Side-chain substitutions in a nanobody against a CheW-like protein

A tryptophan stands out on this face of the target, a CheW-like domain-containing protein from Gammaproteobacteria. It sits in a proline-rich loop, beside strands that carry leucines and an aspartate. Nothing here comes from a binding experiment: a structure prediction model supplies both the complexes and the outcomes.

Target sequence: MEIASDAVENRFCYRVGAHTLLLESVIRAEVLTDQTHYPMPFAPTWCAGLISLRGDLVPIINMHQVVQGQTYQGKPQLLLLQHPQFPPIALTCDGYPRSLKLTAADLTPQAENNLPSWIPHTLHHQGIRLLAADHGKLLRYIQRTQGS

Starting nanobody: EVQLVESGGRLVRTGGSLRLSCAASGFTSNDLLAGWFRQAPGKEREVVAAILVGYDYMTHASFVKGRFTISRDNAKNTVYLQMNSLKPEDTAVYYCAATSKLQGSSEDVFDYWGQGTQVTVSS

The predicted pose of the binder on its target:
Amino acid sequence: MEIASDAVENRFCYRVGAHTLLLESVIRAEVLTDQTHYPMPFAPTWCAGLISLRGDLVPIINMHQVVQGQTYQGKPQLLLLQHPQFPPIALTCDGYPRSLKLTAADLTPQAENNLPSWIPHTLHHQGIRLLAADHGKLLRYIQRTQGS
Amino acid sequence: EVQLVESGGRLVRTGGSLRLSCAASGFTSNDLLAGWFRQAPGKEREVVAAILVGYDYMTHASFVKGRFTISRDNAKNTVYLQMNSLKPEDTAVYYCAATSKLQGSSEDVFDYWGQGTQVTVSS
Repeated sequence: MEIASDAVENRFCYRVGAHTLLLESVIRAEVLTDQTHYPMPFAPTWCAGLISLRGDLVPIINMHQVVQGQTYQGKPQLLLLQHPQFPPIALTCDGYPRSLKLTAADLTPQAENNLPSWIPHTLHHQGIRLLAADHGKLLRYIQRTQGS
Repeated sequence: EVQLVESGGRLVRTGGSLRLSCAASGFTSNDLLAGWFRQAPGKEREVVAAILVGYDYMTHASFVKGRFTISRDNAKNTVYLQMNSLKPEDTAVYYCAATSKLQGSSEDVFDYWGQGTQVTVSS
């Protein structure tokens, strides 16, 4: 019908299985293609390996393992996240990130039990549940559980 | 040019503890992979632990899990291996290794090696 003129925020999201995760507005995201994966010795289950980007080593977070407890099937997309307050990371996802135009009502947090600390709440947008992730806390979360 | 120098290897009794240090120079990147390897007489060199330094992501071989811990000092270019509950089978020369770039094949990712430090665990 008409474009909602009451949108107050543009955000990006990405899919991991049946879940949709919301990126922080300060994060720059880029889909990576045709990257050579390098092994990390004794990589924990959350780690899908390393990639080399312009000479820098970037870990690949197996988001399918982290979010749903089961690794991806087939060939997932790799999403590079850049934030000024943590080192670059790559994560597995399904498909391409999408832009959302969120209203003030959409931005009302929904508290849920059994969310990990790196997902403090959820949002809802046009029938879609969004996991309001904090990717800096994600990094600390996987470090606390490393080696398992 | 990267240079790695290990120290701290010595004779210890079974059940004892030891901390190995790997002093690094010439690193220009925070994004490097460092590791500890060991080689016992007549055996192949094997990886013991690794750390992705810029992220503090640490991994350990199953045969040392719970006994050995890799770490680093953020203020120094030094990587450590804390070795607890030592056993005679831990007797080996321990090597520090690192890389800051990946090129070509992924099979041999460690480009720089120290000269090694001897750890001997007596019965």

Numbering runs sequentially along each chain rather than by an antibody scheme. At the start, the binder's CDR2 covers the target's Trp46 and Pro59, its framework meets the target's Pro41 and Phe42, and CDR1 and CDR3 lie near the target's Asp56 and Tyr38 respectively. Each step is compared with the baseline, meaning the best design so far.

Step 1. L33F and T59V alter two hydrophobic contacts. The binder's Leu33, in CDR1, rests on target Leu50, while its Thr59, in CDR2, lies against target Met40 and Phe42 and hydrogen-bonds to the Pro41 backbone. The variant is a far poorer predicted binder and is dropped. The model cannot place it reliably, so there are no new contacts to read. Either the bulkier ring or the missing hydroxyl could be responsible.

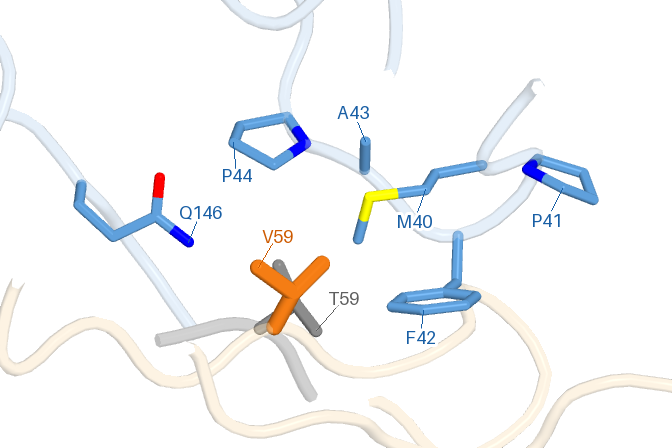
T59V near target Met40, Pro41 and Phe42, with the old side chain in gray, the new one in orange and target residues in blue. In every panel, a dashed line is a polar contact in that particular model; the text follows the consensus of the predictions, so the two can differ.

Step 2. S29G and Y57G remove two side chains. Ser29 in CDR1 only grazes target Asp56, whereas Tyr57 in CDR2 lies across target Trp46, Pro59 and Gln143. This pair comes out far behind in the prediction, and the baseline stands. No dependable pose emerges. Uncovering the tryptophan and proline is the likelier cause, although two new glycines may also loosen the loops.

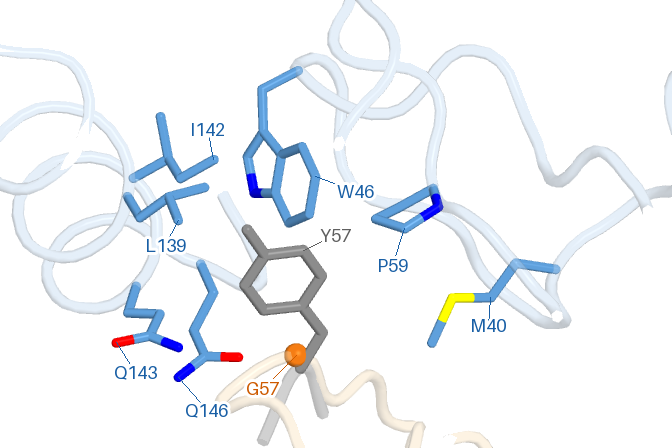
Y57G, with the variant laid onto the earlier pose, near target Trp46, Pro59 and Gln143.

Step 3. S105D puts a negative charge in CDR3, where Ser105 has only marginal contact with target Tyr38. The result is a better predicted binder and becomes the baseline. The binder's Asp105 makes no consistent contact with the target at this stage, so the contacts do not explain the gain.

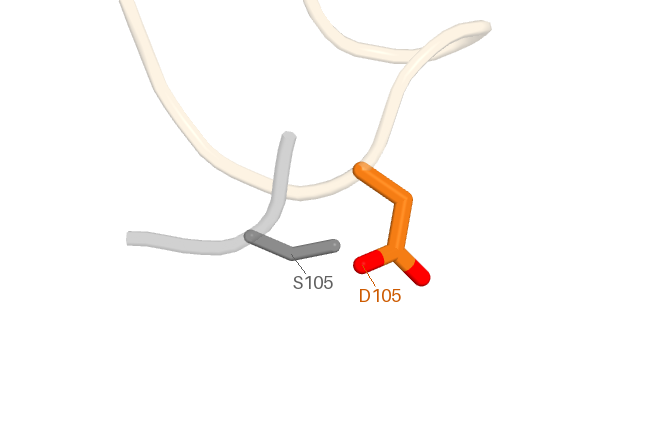
S105D, with the old binder laid onto the new pose and no target residue close enough to draw.

Step 4. Y57I exchanges the CDR2 ring that covers target Trp46, Pro59 and Gln143 for a shorter, branched side chain. It comes out far ahead in the prediction and is carried forward. The binder's Ile57 keeps the contacts with target Trp46 and Pro59 but gives up Gln143. The backbone of binder Tyr55 recovers the hydrogen bond to that glutamine seen at the start, and the backbone of binder Gly104 gains one to target Tyr38. A compact hydrophobic group probably covers the patch while letting the surrounding backbone settle better.

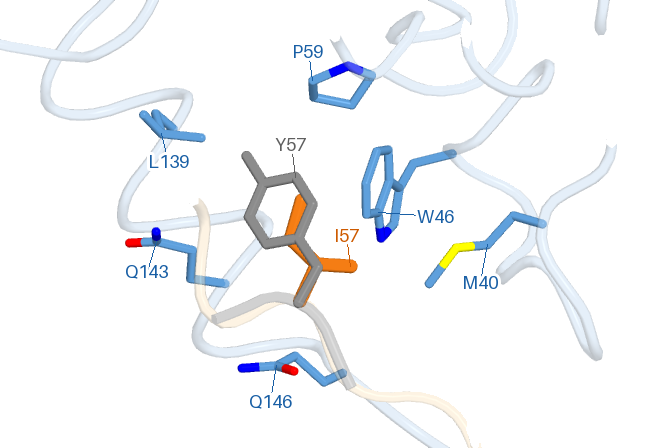
Y57I beside target Trp46, Pro59 and Gln143.

Step 5. D31N neutralizes Asp31 in CDR1, which presses against the similarly charged target Asp56. The variant comes out about level in the prediction, so the baseline keeps its aspartate. The new asparagine touches target Leu57 and hydrogen-bonds to its backbone. Removing a repulsion and adding a hydrogen bond looks attractive on paper, and the contacts do not show why it yields no clear benefit.

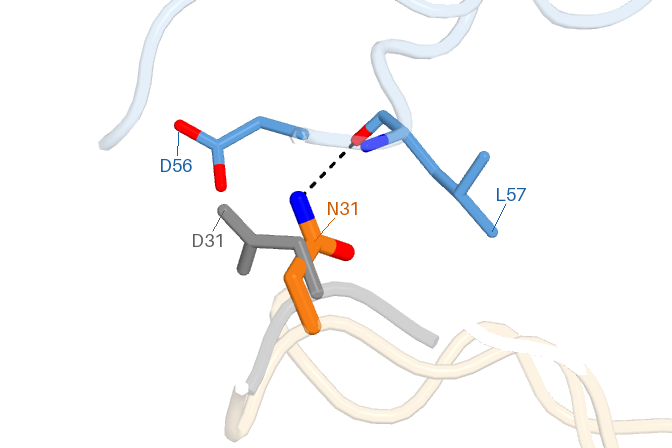
D31N next to target Asp56 and Leu57.

Step 6. A50F and T59F add two aromatic rings to CDR2. The binder's Ala50 sits on target Pro41, and its Thr59 bonds to that proline's backbone while touching target Met40 and Phe42. This is a much poorer predicted binder, and neither substitution is kept. The ring at 50 meets target Met40 and Pro41, and the ring at 59 reaches target Met40, Ala43, Pro44 and Cys47. The hydrogen bond is gone, however, and binder Phe110 loses target Pro41. The added bulk seems to disturb a close fit, though the two effects cannot be separated.

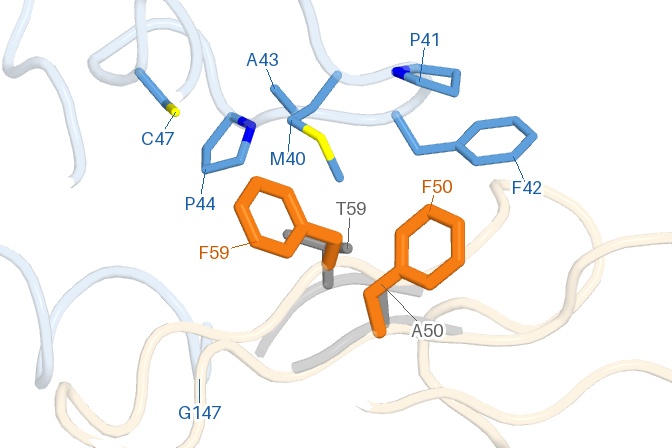
T59F and A50F along the target loop containing Met40, Pro41, Phe42 and Pro44.

Step 7. I51P changes a CDR2 residue with no regular contact with the target. The prediction puts it far behind, leaving the baseline unchanged. No reliable complex is found. Isoleucine here usually points into the nanobody's own core, and proline both restricts the backbone and removes its amide hydrogen, so the substitution probably distorts the strand that supports CDR2.

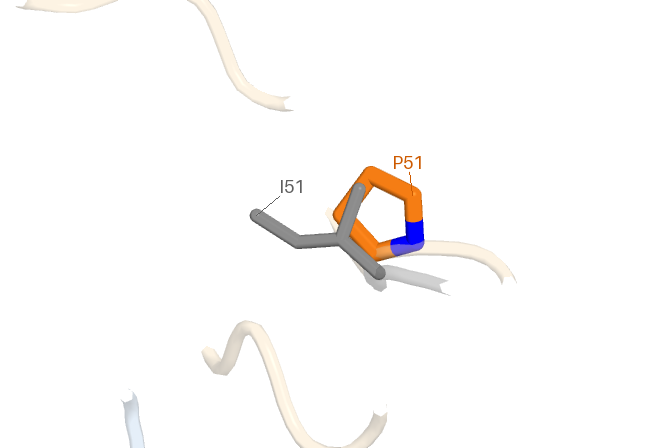
I51P in the binder, with no target residue near enough to draw.

Step 8. L52Y, Y55L and I57T all fall in CDR2. The three original side chains share target Pro59. The leucine also touches target Leu57, the isoleucine target Trp46, and the tyrosine target Val58, Pro87 and Pro88. Together the substitutions make a far poorer predicted binder, which is set aside. Its pose is too uncertain to interpret. Reshaping the whole hydrophobic cluster plausibly spoils the fit, but no single substitution can be blamed.

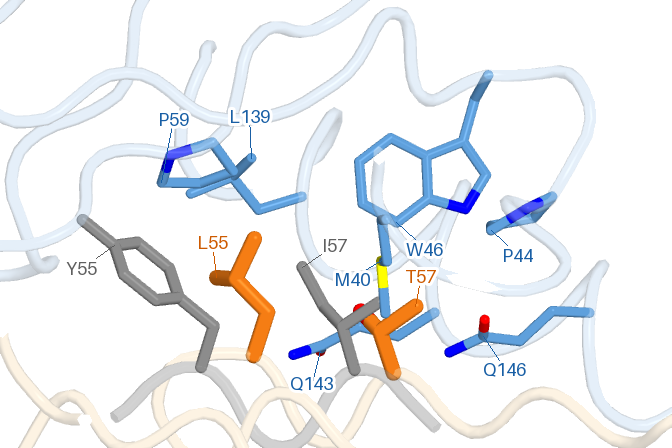
Y55L and I57T near target Trp46, Pro59 and Gln143.

Step 9. Y55N tests that tyrosine position alone. The binder's Tyr55 contacts target Val58, Pro59, Pro87 and Pro88, with hydrogen bonds to the Pro88 backbone and, through its own backbone, to target Gln143. The variant comes out behind in the prediction, so tyrosine stays. The asparagine touches target Pro59 and Leu139 and makes neither hydrogen bond, while binder Leu102 picks up target Leu50. Aromatic rings stack well on prolines, and a short amide probably cannot reach the pair that tyrosine covers.

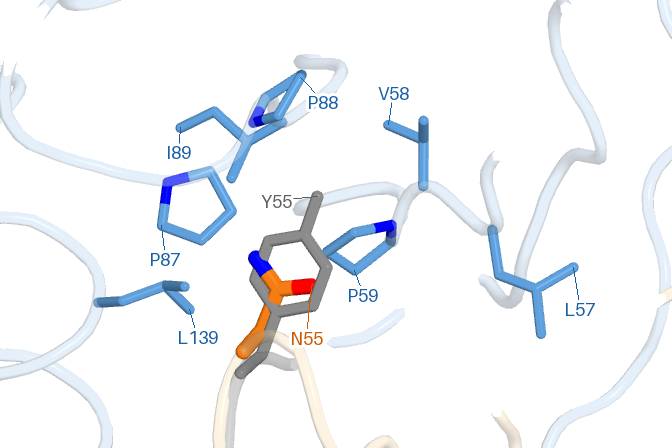
Y55N among target Pro59, Pro87, Pro88 and Leu139.

Step 10. L102N and E107W modify CDR3, where Leu102 just brushes target Ser52 and Glu107 target Pro39. They give a poorer predicted binder and are not retained. The asparagine skims target Tyr38, and the tryptophan settles on target Pro39, which binder Val109 no longer touches. One contact may simply be displacing another, and losing the leucine's hydrophobic surface could also cost something.

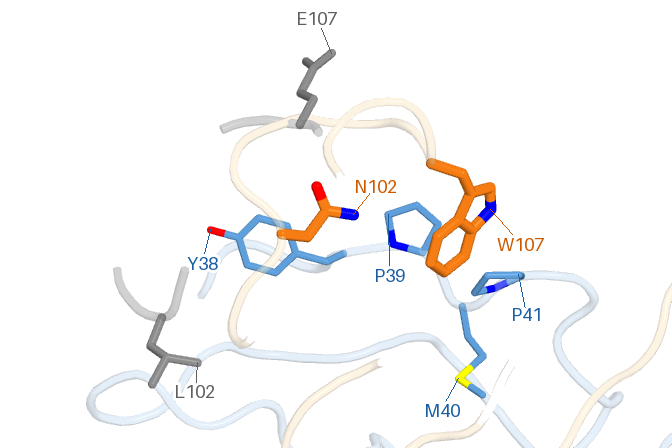
L102N and E107W near target Tyr38 and Pro39, with the old binder laid onto the new pose.

Step 11. T59V returns by itself. Valine has nearly the shape of the binder's Thr59, which touches target Met40 and Phe42 and bonds to the Pro41 backbone, but carries a methyl in place of the hydroxyl. It comes out far behind in the prediction, and threonine remains. The valine keeps both nonpolar contacts and adds target Pro44, yet loses the hydrogen bond. Target Met40 also trades binder Leu33 for Ile57. The hydroxyl therefore looks important, which fits steps 1 and 6 as well.

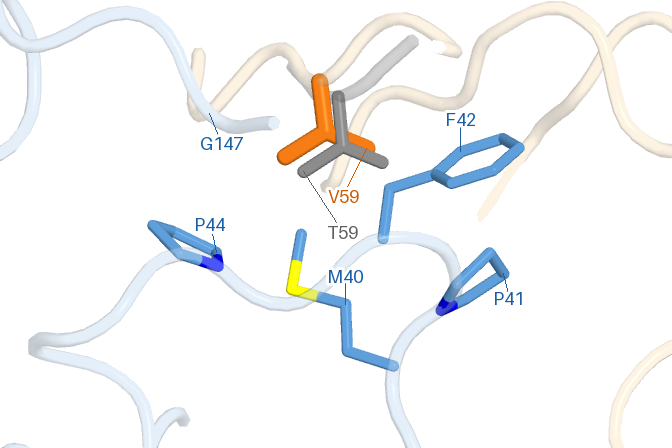
T59V against target Met40, Pro41, Phe42 and Pro44.

Step 12. D31N is now paired with G54R. The binder's Asp31 faces target Asp56, and Gly54 in CDR2 hardly reaches target Pro87. The pair is a better predicted binder and forms the new baseline. The asparagine touches target Asp56 and Leu57, hydrogen-bonding to the former and to the backbone of the latter. The arginine lies on target Pro87 and forms a salt bridge with Asp56. Elsewhere, binder Leu102 gains target Leu50 and binder Val109 loses target Pro39. Since D31N alone is neutral, the arginine probably contributes, perhaps helped by the removal of the neighboring negative charge.

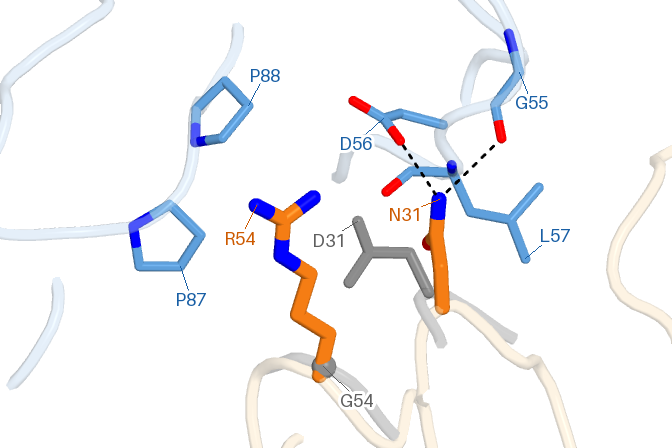
D31N and G54R around target Asp56, Leu57 and Pro87.

Step 13. V109M lengthens a CDR3 side chain that makes only glancing contact with target Tyr38. It is an about equally good predicted binder, so the baseline does not move. The methionine reaches target Pro39, but that contact apparently adds little by itself.

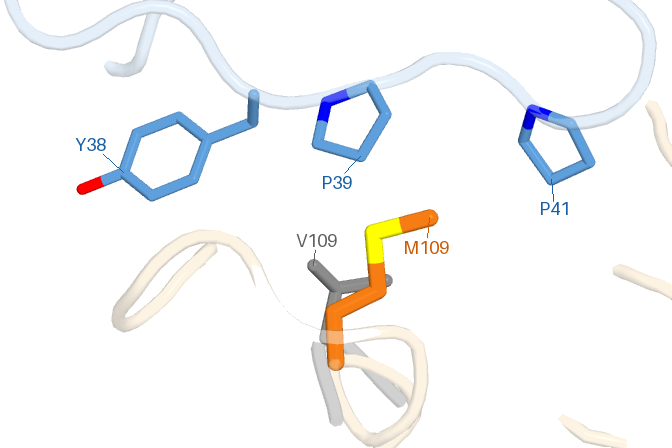
V109M near target Tyr38, Pro39 and Pro41.

Step 14. L32Y, Q103K and V109M combine three peripheral changes. Leu32 in CDR1 grazes target Leu57, while Gln103 and Val109 in CDR3 graze target Tyr38. This variant comes out ahead in the prediction, and all three substitutions enter the baseline. The tyrosine and lysine stay as loosely engaged as their predecessors, and the methionine again rests on target Pro39. Given step 13, the gain probably needs at least one of the other two substitutions, but the contacts do not reveal how.

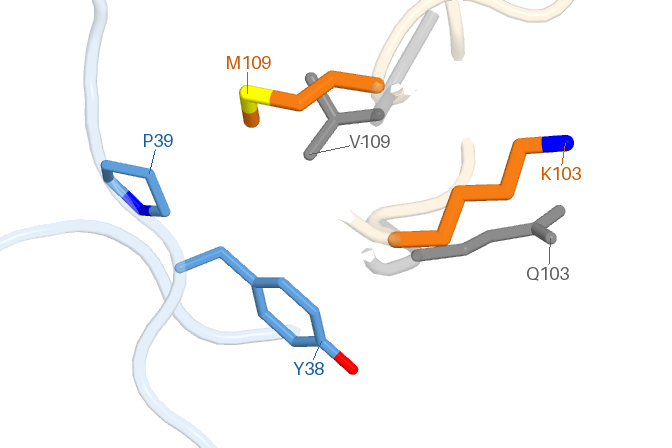
V109M and Q103K beside target Tyr38 and Pro39.

Step 15. N31I, T59L and K101W place a hydrophobic residue in each CDR. The binder's Asn31 hydrogen-bonds to target Asp56 and the Leu57 backbone, its Thr59 bonds to the target's Pro41 backbone, and its Lys101 lightly touches target Leu57. The outcome is a poorer predicted binder, and the baseline holds. The pose shifts, with the leucine lying on target Phe42, Ala43, Pro44 and Trp46 and neither of the other new side chains finding a steady partner. Binder Tyr32 and Leu33 gain contacts, while binder Ala50 and Leu102 lose some. The lost hydrogen bonds may be what keeps the two surfaces in register.

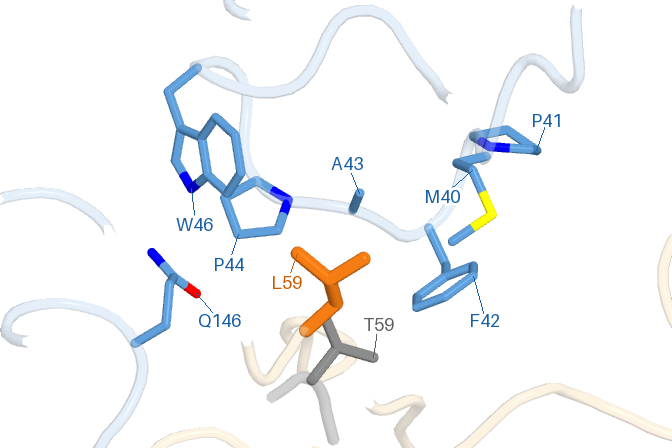
T59L near target Pro41, Phe42, Pro44 and Trp46.

The best design overall comes from step 14. It carries D31N, L32Y, G54R, Y57I, Q103K, S105D and V109M, and is a far better predicted binder than the start, with a confidently modelled interface.

Final nanobody: EVQLVESGGRLVRTGGSLRLSCAASGFTSNNYLAGWFRQAPGKEREVVAAILVRYDIMTHASFVKGRFTISRDNAKNTVYLQMNSLKPEDTAVYYCAATSKLKGDSEDMFDYWGQGTQVTVSS

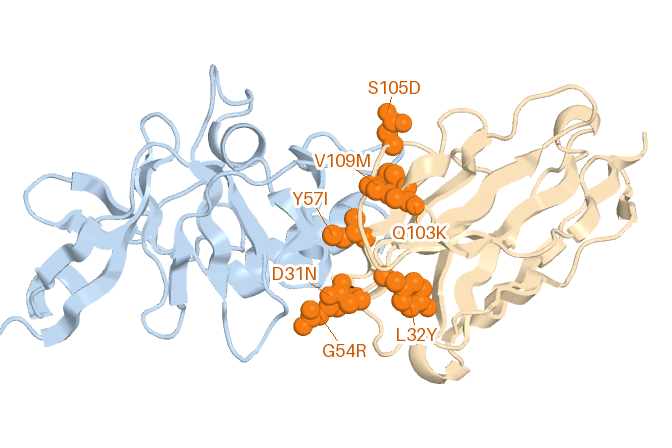
The whole final complex, with the target in pale blue, the binder in pale orange and side chains that differ from the start as orange spheres.

The predictions favor a binder whose CDR2 carries the interface. They prefer a compact hydrophobe, isoleucine, at 57 against target Trp46 and Pro59, and tyrosine at 55 against target Pro87 and Pro88. At 59 they favor threonine, whose hydroxyl can bond to the target's Pro41 backbone. Binder Ala50 and Leu52 complete this surface, though neither is tested alone.

Near target Asp56, they favor a neutral amide at binder position 31 together with arginine at 54, although the final model retains that arginine's contact with target Pro87 without the salt bridge. CDR3 supplies the rim, with Leu102 on target Tyr38, Leu50 and Leu57, and the binder's Asp105 and Met109 on target Pro39. The things to avoid are a purely hydrophobic residue at binder position 59, proline at 51, and stripping away the nonpolar cover that positions 55 and 57 give the target's prolines and tryptophan.